# Tuning an antibody against a bacterial immunity protein

The target is a contact-dependent growth inhibition system immunity protein from *Nocardiopsis dassonvillei*.

Target sequence: MNRYKYRYDMIEHLFTAYLHQDWTIDGDSLEEVFQNVEPLQLLAPKIHGQIGQLLEENPTNEELEELFWGQWQTGYEPDDPEGEDWVGTLKRIMDICEGYMDKKSSREGE

Starting antibody Fv: VH: QVQLVQSGAEVKKPGSSVKVSCKVSGGNFKDDEFNWVRQAPGQGLEWMGRIFVILGETNYAQKFQGRVTITADESTSTAYMELSSLRSEDTAVYYCARDDIAYDDYIWGQGTMVTVSS VL: DIQMTQSPSSLSASVGDRVTITCQASQDSGGEVNWYQHKPGKAPNLLISDASNLQTGVPSRFSGSGSGTHFTFTISSLQPEDIATYYCQHDYFFNTLTFGQGTKLEIK

The predicted pose of the binder on its target:
Amino acid sequence: MNRYKYRYDMIEHLFTAYLHQDWTIDGDSLEEVFQNVEPLQLLAPKIHGQIGQLLEENPTNEELEELFWGQWQTGYEPDDPEGEDWVGTLKRIMDICEGYMDKKSSREGE
Amino acid sequence: QVQLVQSGAEVKKPGSSVKVSCKVSGGNFKDDEFNWVRQAPGQGLEWMGRIFVILGETNYAQKFQGRVTITADESTSTAYMELSSLRSEDTAVYYCARDDIAYDDYIWGQGTMVTVSS
Amino acid sequence: DIQMTQSPSSLSASVGDRVTITCQASQDSGGEVNWYQHKPGKAPNLLISDASNLQTGVPSRFSGSGSGTHFTFTISSLQPEDIATYYCQHDYFFNTLTFGQGTKLEIK
Repeated sequence: MNRYKYRYDMIEHLFTAYLHQDWTIDGDSLEEVFQNVEPLQLLAPKIHGQIGQLLEENPTNEELEELFWGQWQTGYEPDDPEGEDWVGTLKRIMDICEGYMDKKSSREGE
Repeated sequence: QVQLVQSGAEVKKPGSSVKVSCKVSGGNFKDDEFNWVRQAPGQGLEWMGRIFVILGETNYAQKFQGRVTITADESTSTAYMELSSLRSEDTAVYYCARDDIAYDDYIWGQGTMVTVSS
Repeated sequence: DIQMTQSPSSLSASVGDRVTITCQASQDSGGEVNWYQHKPGKAPNLLISDASNLQTGVPSRFSGSGSGTHFTFTISSLQPEDIATYYCQHDYFFNTLTFGQGTKLEIK
């Protein structure tokens, strides 16, 4: 049904393992979760790359809602008071990841 | 340079267990992924499972679910694979393979022969 | 789990020949497809990552291509030291890893 479910394992991991139903135990914002959770900092380059690939497929917000809430059952909700949809949330996560991406050499092209 | 050294060959009886170690020198062990792969005589390579050290997460091939346990010990930079309820069909060379999660650098151990016979 | 169907299962060719091995995935998952060389008594050796990326130190006669469900591995001019079994491998991160059944390459 959802064509993205098996194609974005890094995104799946972020939203199921860390942004689960009780995600605020790790911080009050996406920025704080990344700051407080060392595995996410290590994975930031791969998360960034996969989000870029997903967004290049031009998914609708409806498709992303089915993926994140329907299939992966994340506890995270886009920041509705700011008018953010899932695409905007994904772009913000890419921006956060960029802050951690100089820790190791990129393996791009290996 | 990362190097992997596996424990020595073992001869086991059916119904017993074996635990193979894979000691890593170099690199940052916490960043590592370890895969365990075996090859029985005359057969191809067969993936058994893996562990992501920083996450503590494991994945097992369905065939081995319930018989295999993969662990990692950061204090000794050593990954382990334990296979229980051994049968003669488990006679094989067992390999560990390591990759750095962020920097794909795939390195194999030398292999460990496990022979299961009565 | 993704199934990787490799063809042929065995192959005999002469030095200097072009050798082609194919691998078909049971579905397009977007994971990596890698190619390994395995010689008796040695650990498997990664030759090509993510369909086409030649690993450092691997001779340029080795190449790979493909996407989706169809992948090809080629040796442009077979050398005596290329006798080995060759495997394709699908790797979906945080999930399973699958080898093809292998292609035994003999030289004569």

The site was largely helical, with nonpolar M10, P39, L42 and L43 among charged D9, E38, K46 and K104. Heavy and light chain residues carry H: and L:, target residues have no prefix, and numbering is sequential along each chain. All structures and binding outcomes were computed, and none was measured. Each mutant was built on the running best, which changed only when beaten.

## 1. L:F93E

In CDR-L3, L:F93 packed against M10 and L43, and its backbone hydrogen-bonded to D9. Compared with the starting design, the mutant showed a predicted loss of affinity. No reliable pose emerged. A carboxylate probably suited neither the nonpolar patch nor acidic D9.

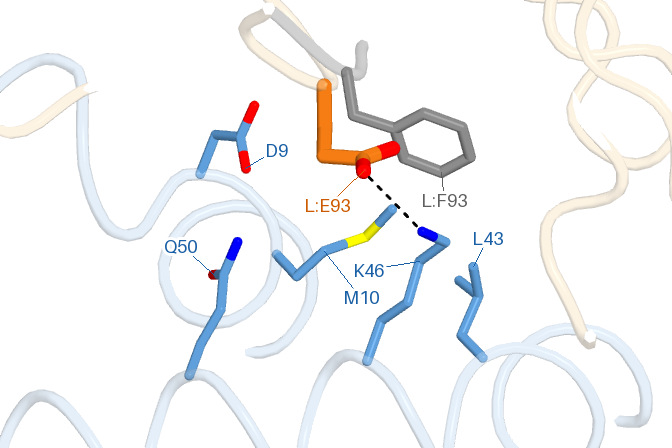
L:F93E near D9, M10 and L43, with the old side chain gray, the new one orange and target residues blue. The close-ups each come from a single predicted structure, whose polar contacts are dashed; the text follows the consensus of the predictions, so the two can differ.

## 2. L:Y92S/L:F93L

L:Y92 lay against Y6 and D9, next to L:F93. Predicted binding held about steady. The pose shifted: serine hydrogen-bonded to D9, leucine kept the backbone bond and M10 contact, and other light-chain residues covered Y6, perhaps compensating for the lost rings.

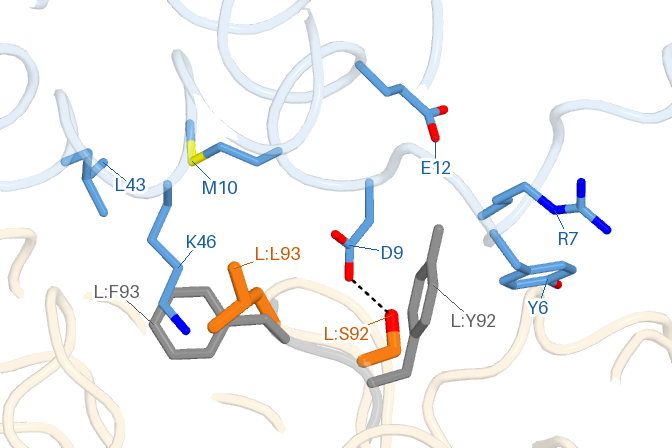
L:Y92S/L:F93L near Y6, D9 and M10.

## 3. H:I101P/L:S49T

The backbone of H:I101, in CDR-H3, hydrogen-bonded to K46, while framework L:S49 had no stable contact. This pair was predicted to bind worse. Its pose was uncertain. Proline may have distorted the loop, though its effect was not isolated.

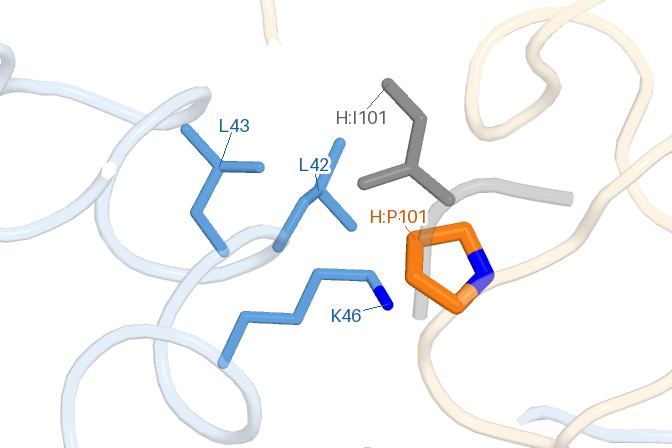
H:I101P near L42, L43 and K46.

## 4. H:I101Q/H:A102V

These substitutions replaced H:I101 and its neighbor H:A102, which grazed L42, K46 and K104. The modelled complex bound less tightly, and no dependable pose was found. Either polarity at H:101 or branching at H:102 could have been responsible.

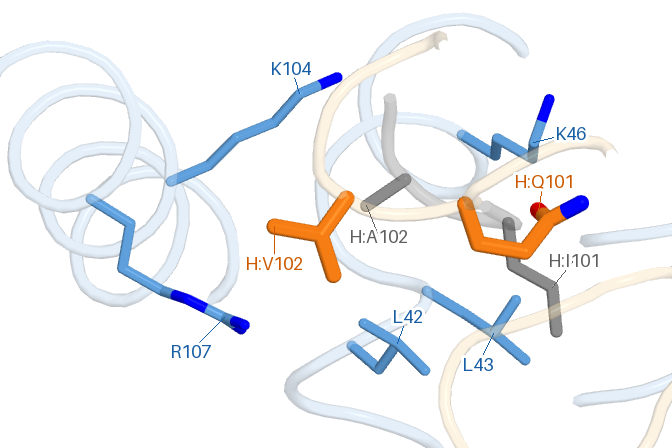
H:I101Q/H:A102V near L42, L43, K46 and K104.

## 5. L:G31Y

L:G31, in CDR-L1, made no lasting target contact. The computed interface improved, and this mutant became the running best. Tyrosine only brushed R7, while L:E32 came near like-charged D9, so the contacts did not explain the gain. Replacing flexible glycine may have steadied the loop.

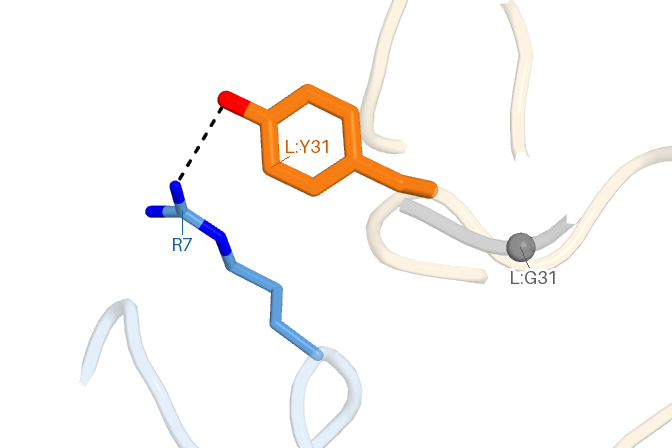
L:G31Y near R7.

## 6. H:Y103T/L:F93V

H:Y103 rested on K104, and L:F93 on D9, M10 and K46. The mutant showed essentially no change in predicted affinity and was set aside. Threonine lost the K104 contact, but valine retained M10 and both interactions with D9. A smaller hydrophobe again seemed sufficient at L:93.

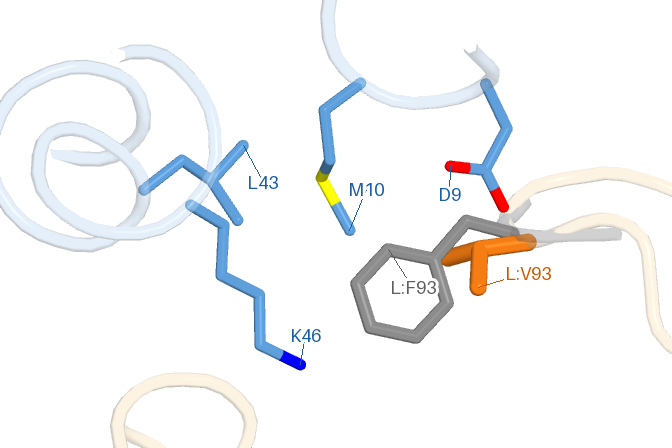
L:F93V near D9, M10 and K46.

## 7. H:I101P/L:Y31S

H:I101 now packed on L42 and L43 besides bonding to K46, and L:Y31 skimmed R7. Predicted binding deteriorated. Proline kept only L43, and serine just reached Q53. Lost CDR-H3 contacts and removal of the helpful tyrosine could both have contributed.

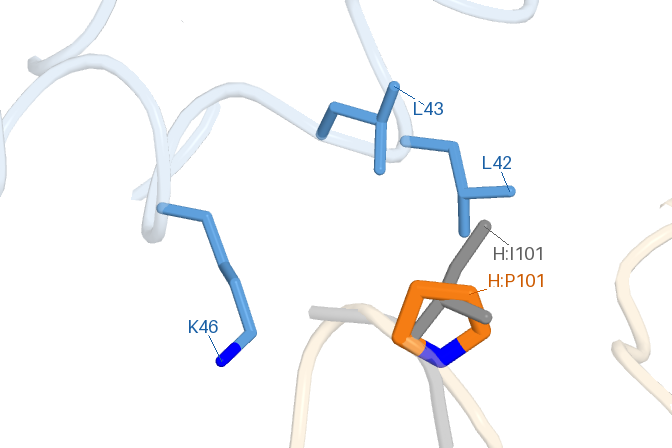
H:I101P near L42, L43 and K46.

## 8. H:K30R/H:D32F

In CDR-H1, H:K30 formed a salt bridge with E38, while H:D32 had no regular partner. The pair was expected to bind better and became the running best. Arginine preserved the bridge, and phenylalanine found no consistent contact. Removing an acid from a loop near E38 may have helped, but neither substitution was tested alone.

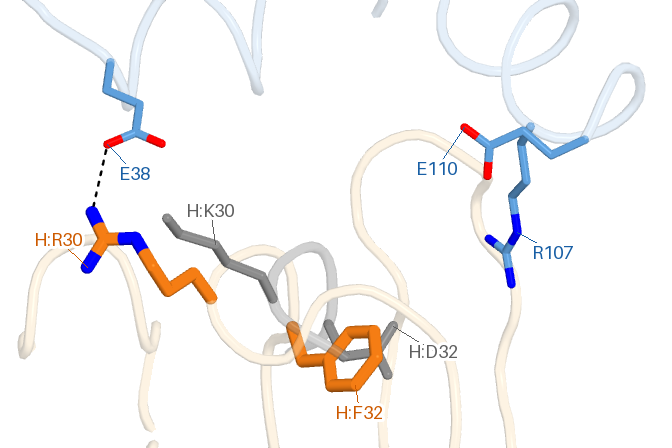
H:K30R/H:D32F near E38 and R107.

## 9. H:A102F

H:A102 lightly contacted L42 and K104. The modelled complex bound far less tightly. Yet phenylalanine packed on L42, P45, K104 and R107 and gained a backbone hydrogen bond to K104. These additions did not explain the loss; perhaps the bulky ring compromised the overall fit.

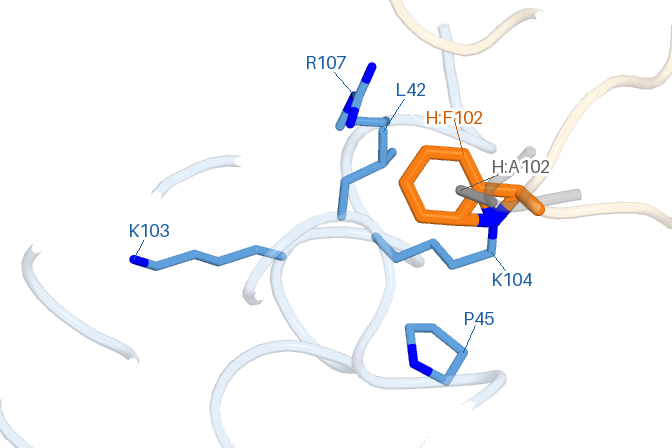
H:A102F near L42, P45, K104 and R107.

## 10. L:F94E

L:F94, in CDR-L3, sat against H13 and L43. The computed interface was much poorer, with no trustworthy pose. Glutamate presumably sacrificed ring packing and placed a charge beside leucine, where shedding water would be costly.

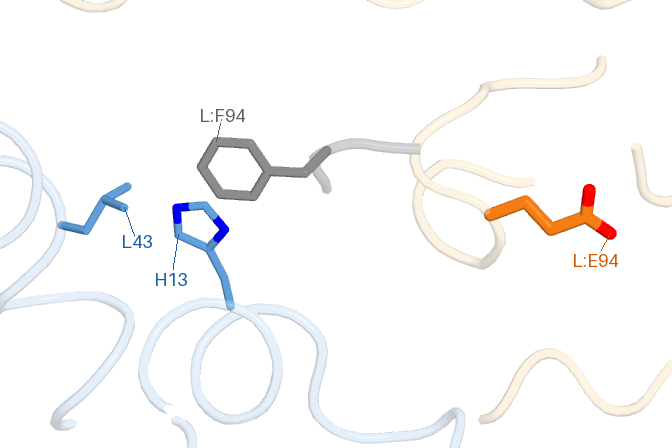
L:F94E laid onto the earlier design's pose, near H13 and L43.

## 11. H:I54H/L:Y92N

H:I54, in CDR-H2, covered E38, P39 and L42. L:Y92 packed on Y6 and D9 and hydrogen-bonded to E12. The mutant showed a large predicted loss of affinity. Histidine retained only L42, and asparagine scarcely reached D9. Both sites lost packing, though the earlier tolerance of L:Y92S, in another background, cautioned against blaming tyrosine's removal alone.

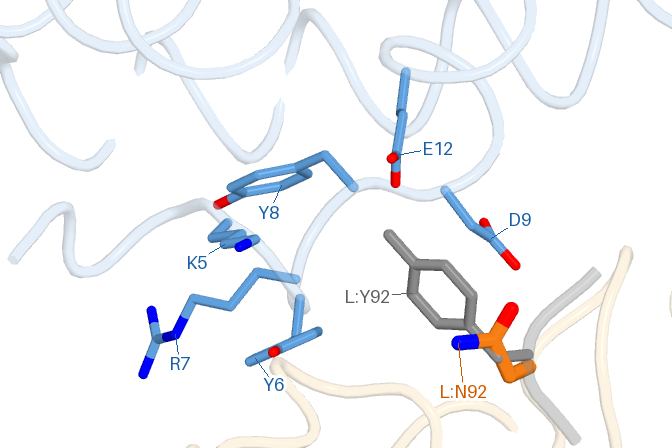
L:Y92N near Y6, D9 and E12.

## 12. H:R30F/L:F94I

H:R30 paired with E38, and L:F94 contacted H13 and L43. Predicted binding declined. Phenylalanine could not replace the salt bridge, and isoleucine left L43 and only grazed H13. New CDR-H1 hydrogen bonds to R107 apparently did not compensate.

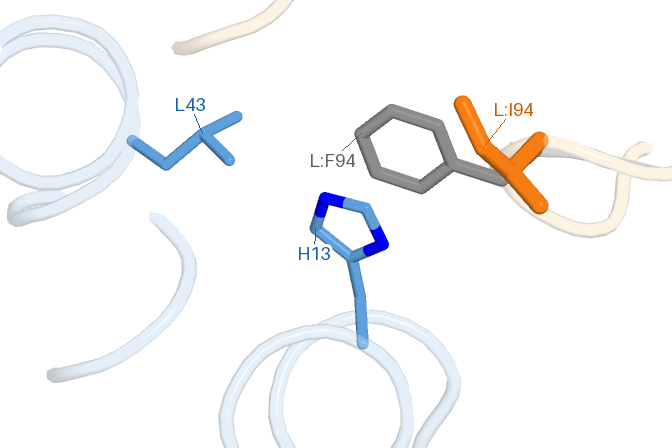
L:F94I near H13 and L43.

## 13. H:D31E/H:I54V

H:D31 leaned on L42, which H:I54 also touched along with E38 and P39. These substitutions were expected to worsen binding. Glutamate added a salt bridge to K104, and valine kept isoleucine's partners. However, L:F94 left L43 and H:I101 traded L42 for L43, suggesting poorer packing elsewhere.

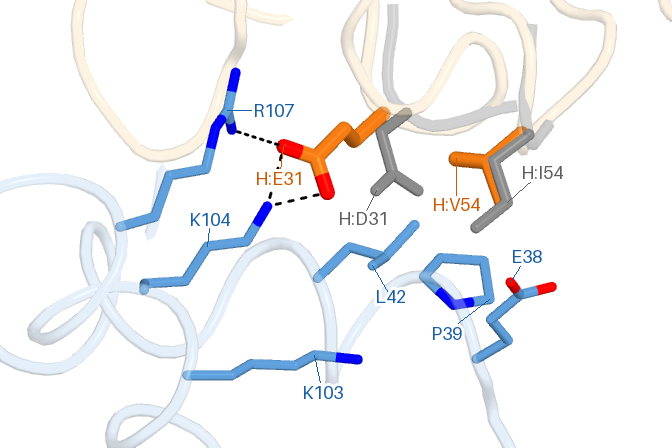
H:D31E/H:I54V near E38, P39, L42 and K104.

## 14. H:E33A/H:T58I

Neither H:E33 in CDR-H1 nor H:T58 in CDR-H2 touched the target consistently. The modelled complex bound far more tightly and became the running best. The new side chains also lacked steady contacts, but H:N28 packed on R107 and the H:D31 backbone hydrogen-bonded to it. The benefit was probably indirect, through loop shape or reduced negative charge, and could not be assigned to either substitution.

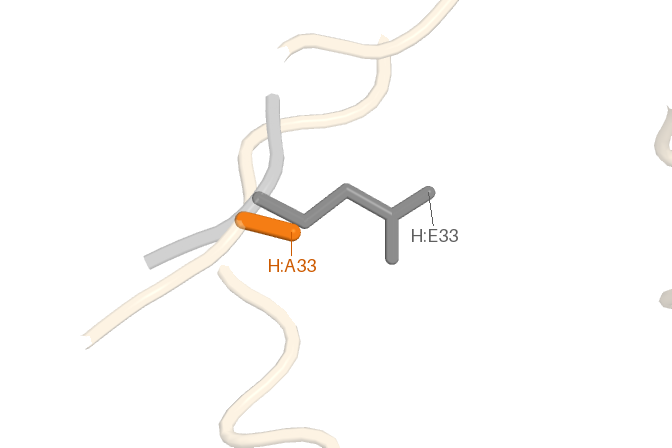
H:E33A, with no target residue close enough to draw.

## 15. H:I54V/H:A102M

H:I54 still covered E38, P39 and L42, while H:A102 now packed on P45. The computed interface was poorer. Valine only brushed P39 and L42. Methionine reached L42, P45 and R107, but H:F52 lost L43 and H:Y103 lost P45. Thinner packing at H:54 or crowding at H:102 could account for this.

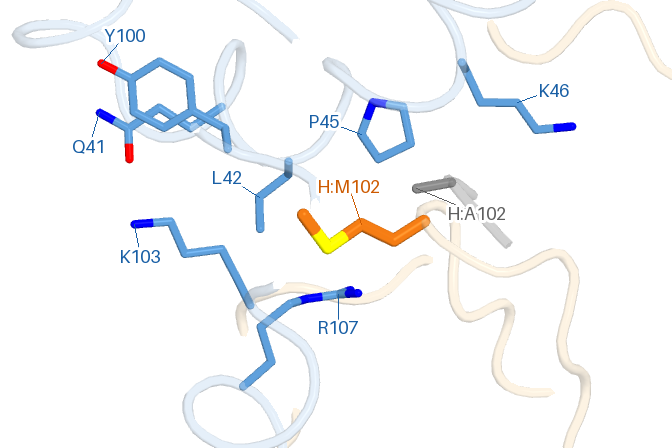
H:A102M near L42, P45 and R107.

## 16. H:G27H/L:F94H

H:G27, in CDR-H1, shared a backbone hydrogen bond with E108, and L:F94 packed on M10, H13 and L43. The mutant showed reduced predicted affinity. H:H27 exchanged that bond for packing on E108 and G109, while H:D31 and H:F32 lost interactions with R107. L:H94 hydrogen-bonded to H13 but abandoned M10 and L43, probably a poor trade.

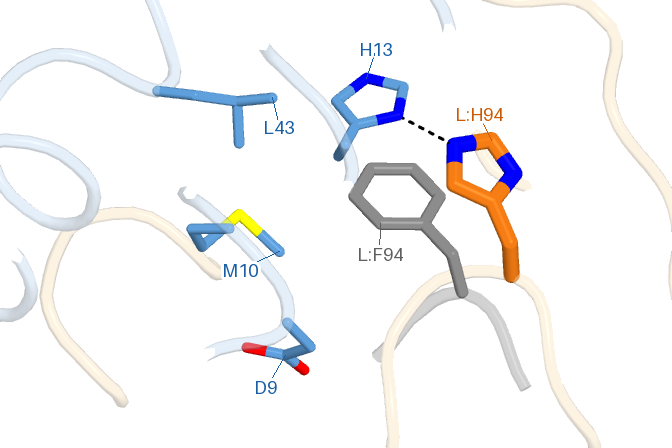
L:F94H near M10, H13 and L43.

## The overall best design

Mutant 14 carried L:G31Y/H:K30R/H:D32F/H:E33A/H:T58I. It was predicted to bind far better than the start, with a confidently modelled interface.

Final sequence: VH: QVQLVQSGAEVKKPGSSVKVSCKVSGGNFRDFAFNWVRQAPGQGLEWMGRIFVILGEINYAQKFQGRVTITADESTSTAYMELSSLRSEDTAVYYCARDDIAYDDYIWGQGTMVTVSS VL: DIQMTQSPSSLSASVGDRVTITCQASQDSGYEVNWYQHKPGKAPNLLISDASNLQTGVPSRFSGSGSGTHFTFTISSLQPEDIATYYCQHDYFFNTLTFGQGTKLEIK

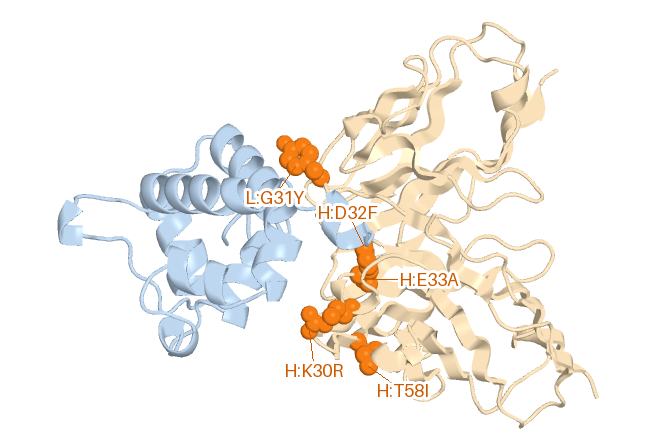
The final complex, with the target pale blue, the binder pale orange and side chains differing from the start as orange spheres.

## What the target wants

The predictions favored nonpolar side chains over M10, P39, L42 and L43: phenylalanine at L:94, a hydrophobe at L:93, and isoleucine at H:54 and H:101, although those isoleucines were only replaced in pairs of substitutions. Small alanine suited H:102 beside P45.

Around this core, the best model paired basic H:R30 and H:R98 with E38 and E108, acidic H:D104 and L:D50 with K46, and H:D105 with K104. L:Y92 engaged Y6, D9 and E12, while CDR-H1 held S106 through E108 by hydrogen bonds. Predicted gains came from tyrosine at L:31 and from pairs that replaced noncontacting acids at H:32 and H:33.

The predictions disfavored glutamate at L:93 or L:94 and bulk at H:102, along with mutants that put proline at H:101 or removed the E38 salt bridge. Extra contacts alone did not ensure better predicted binding.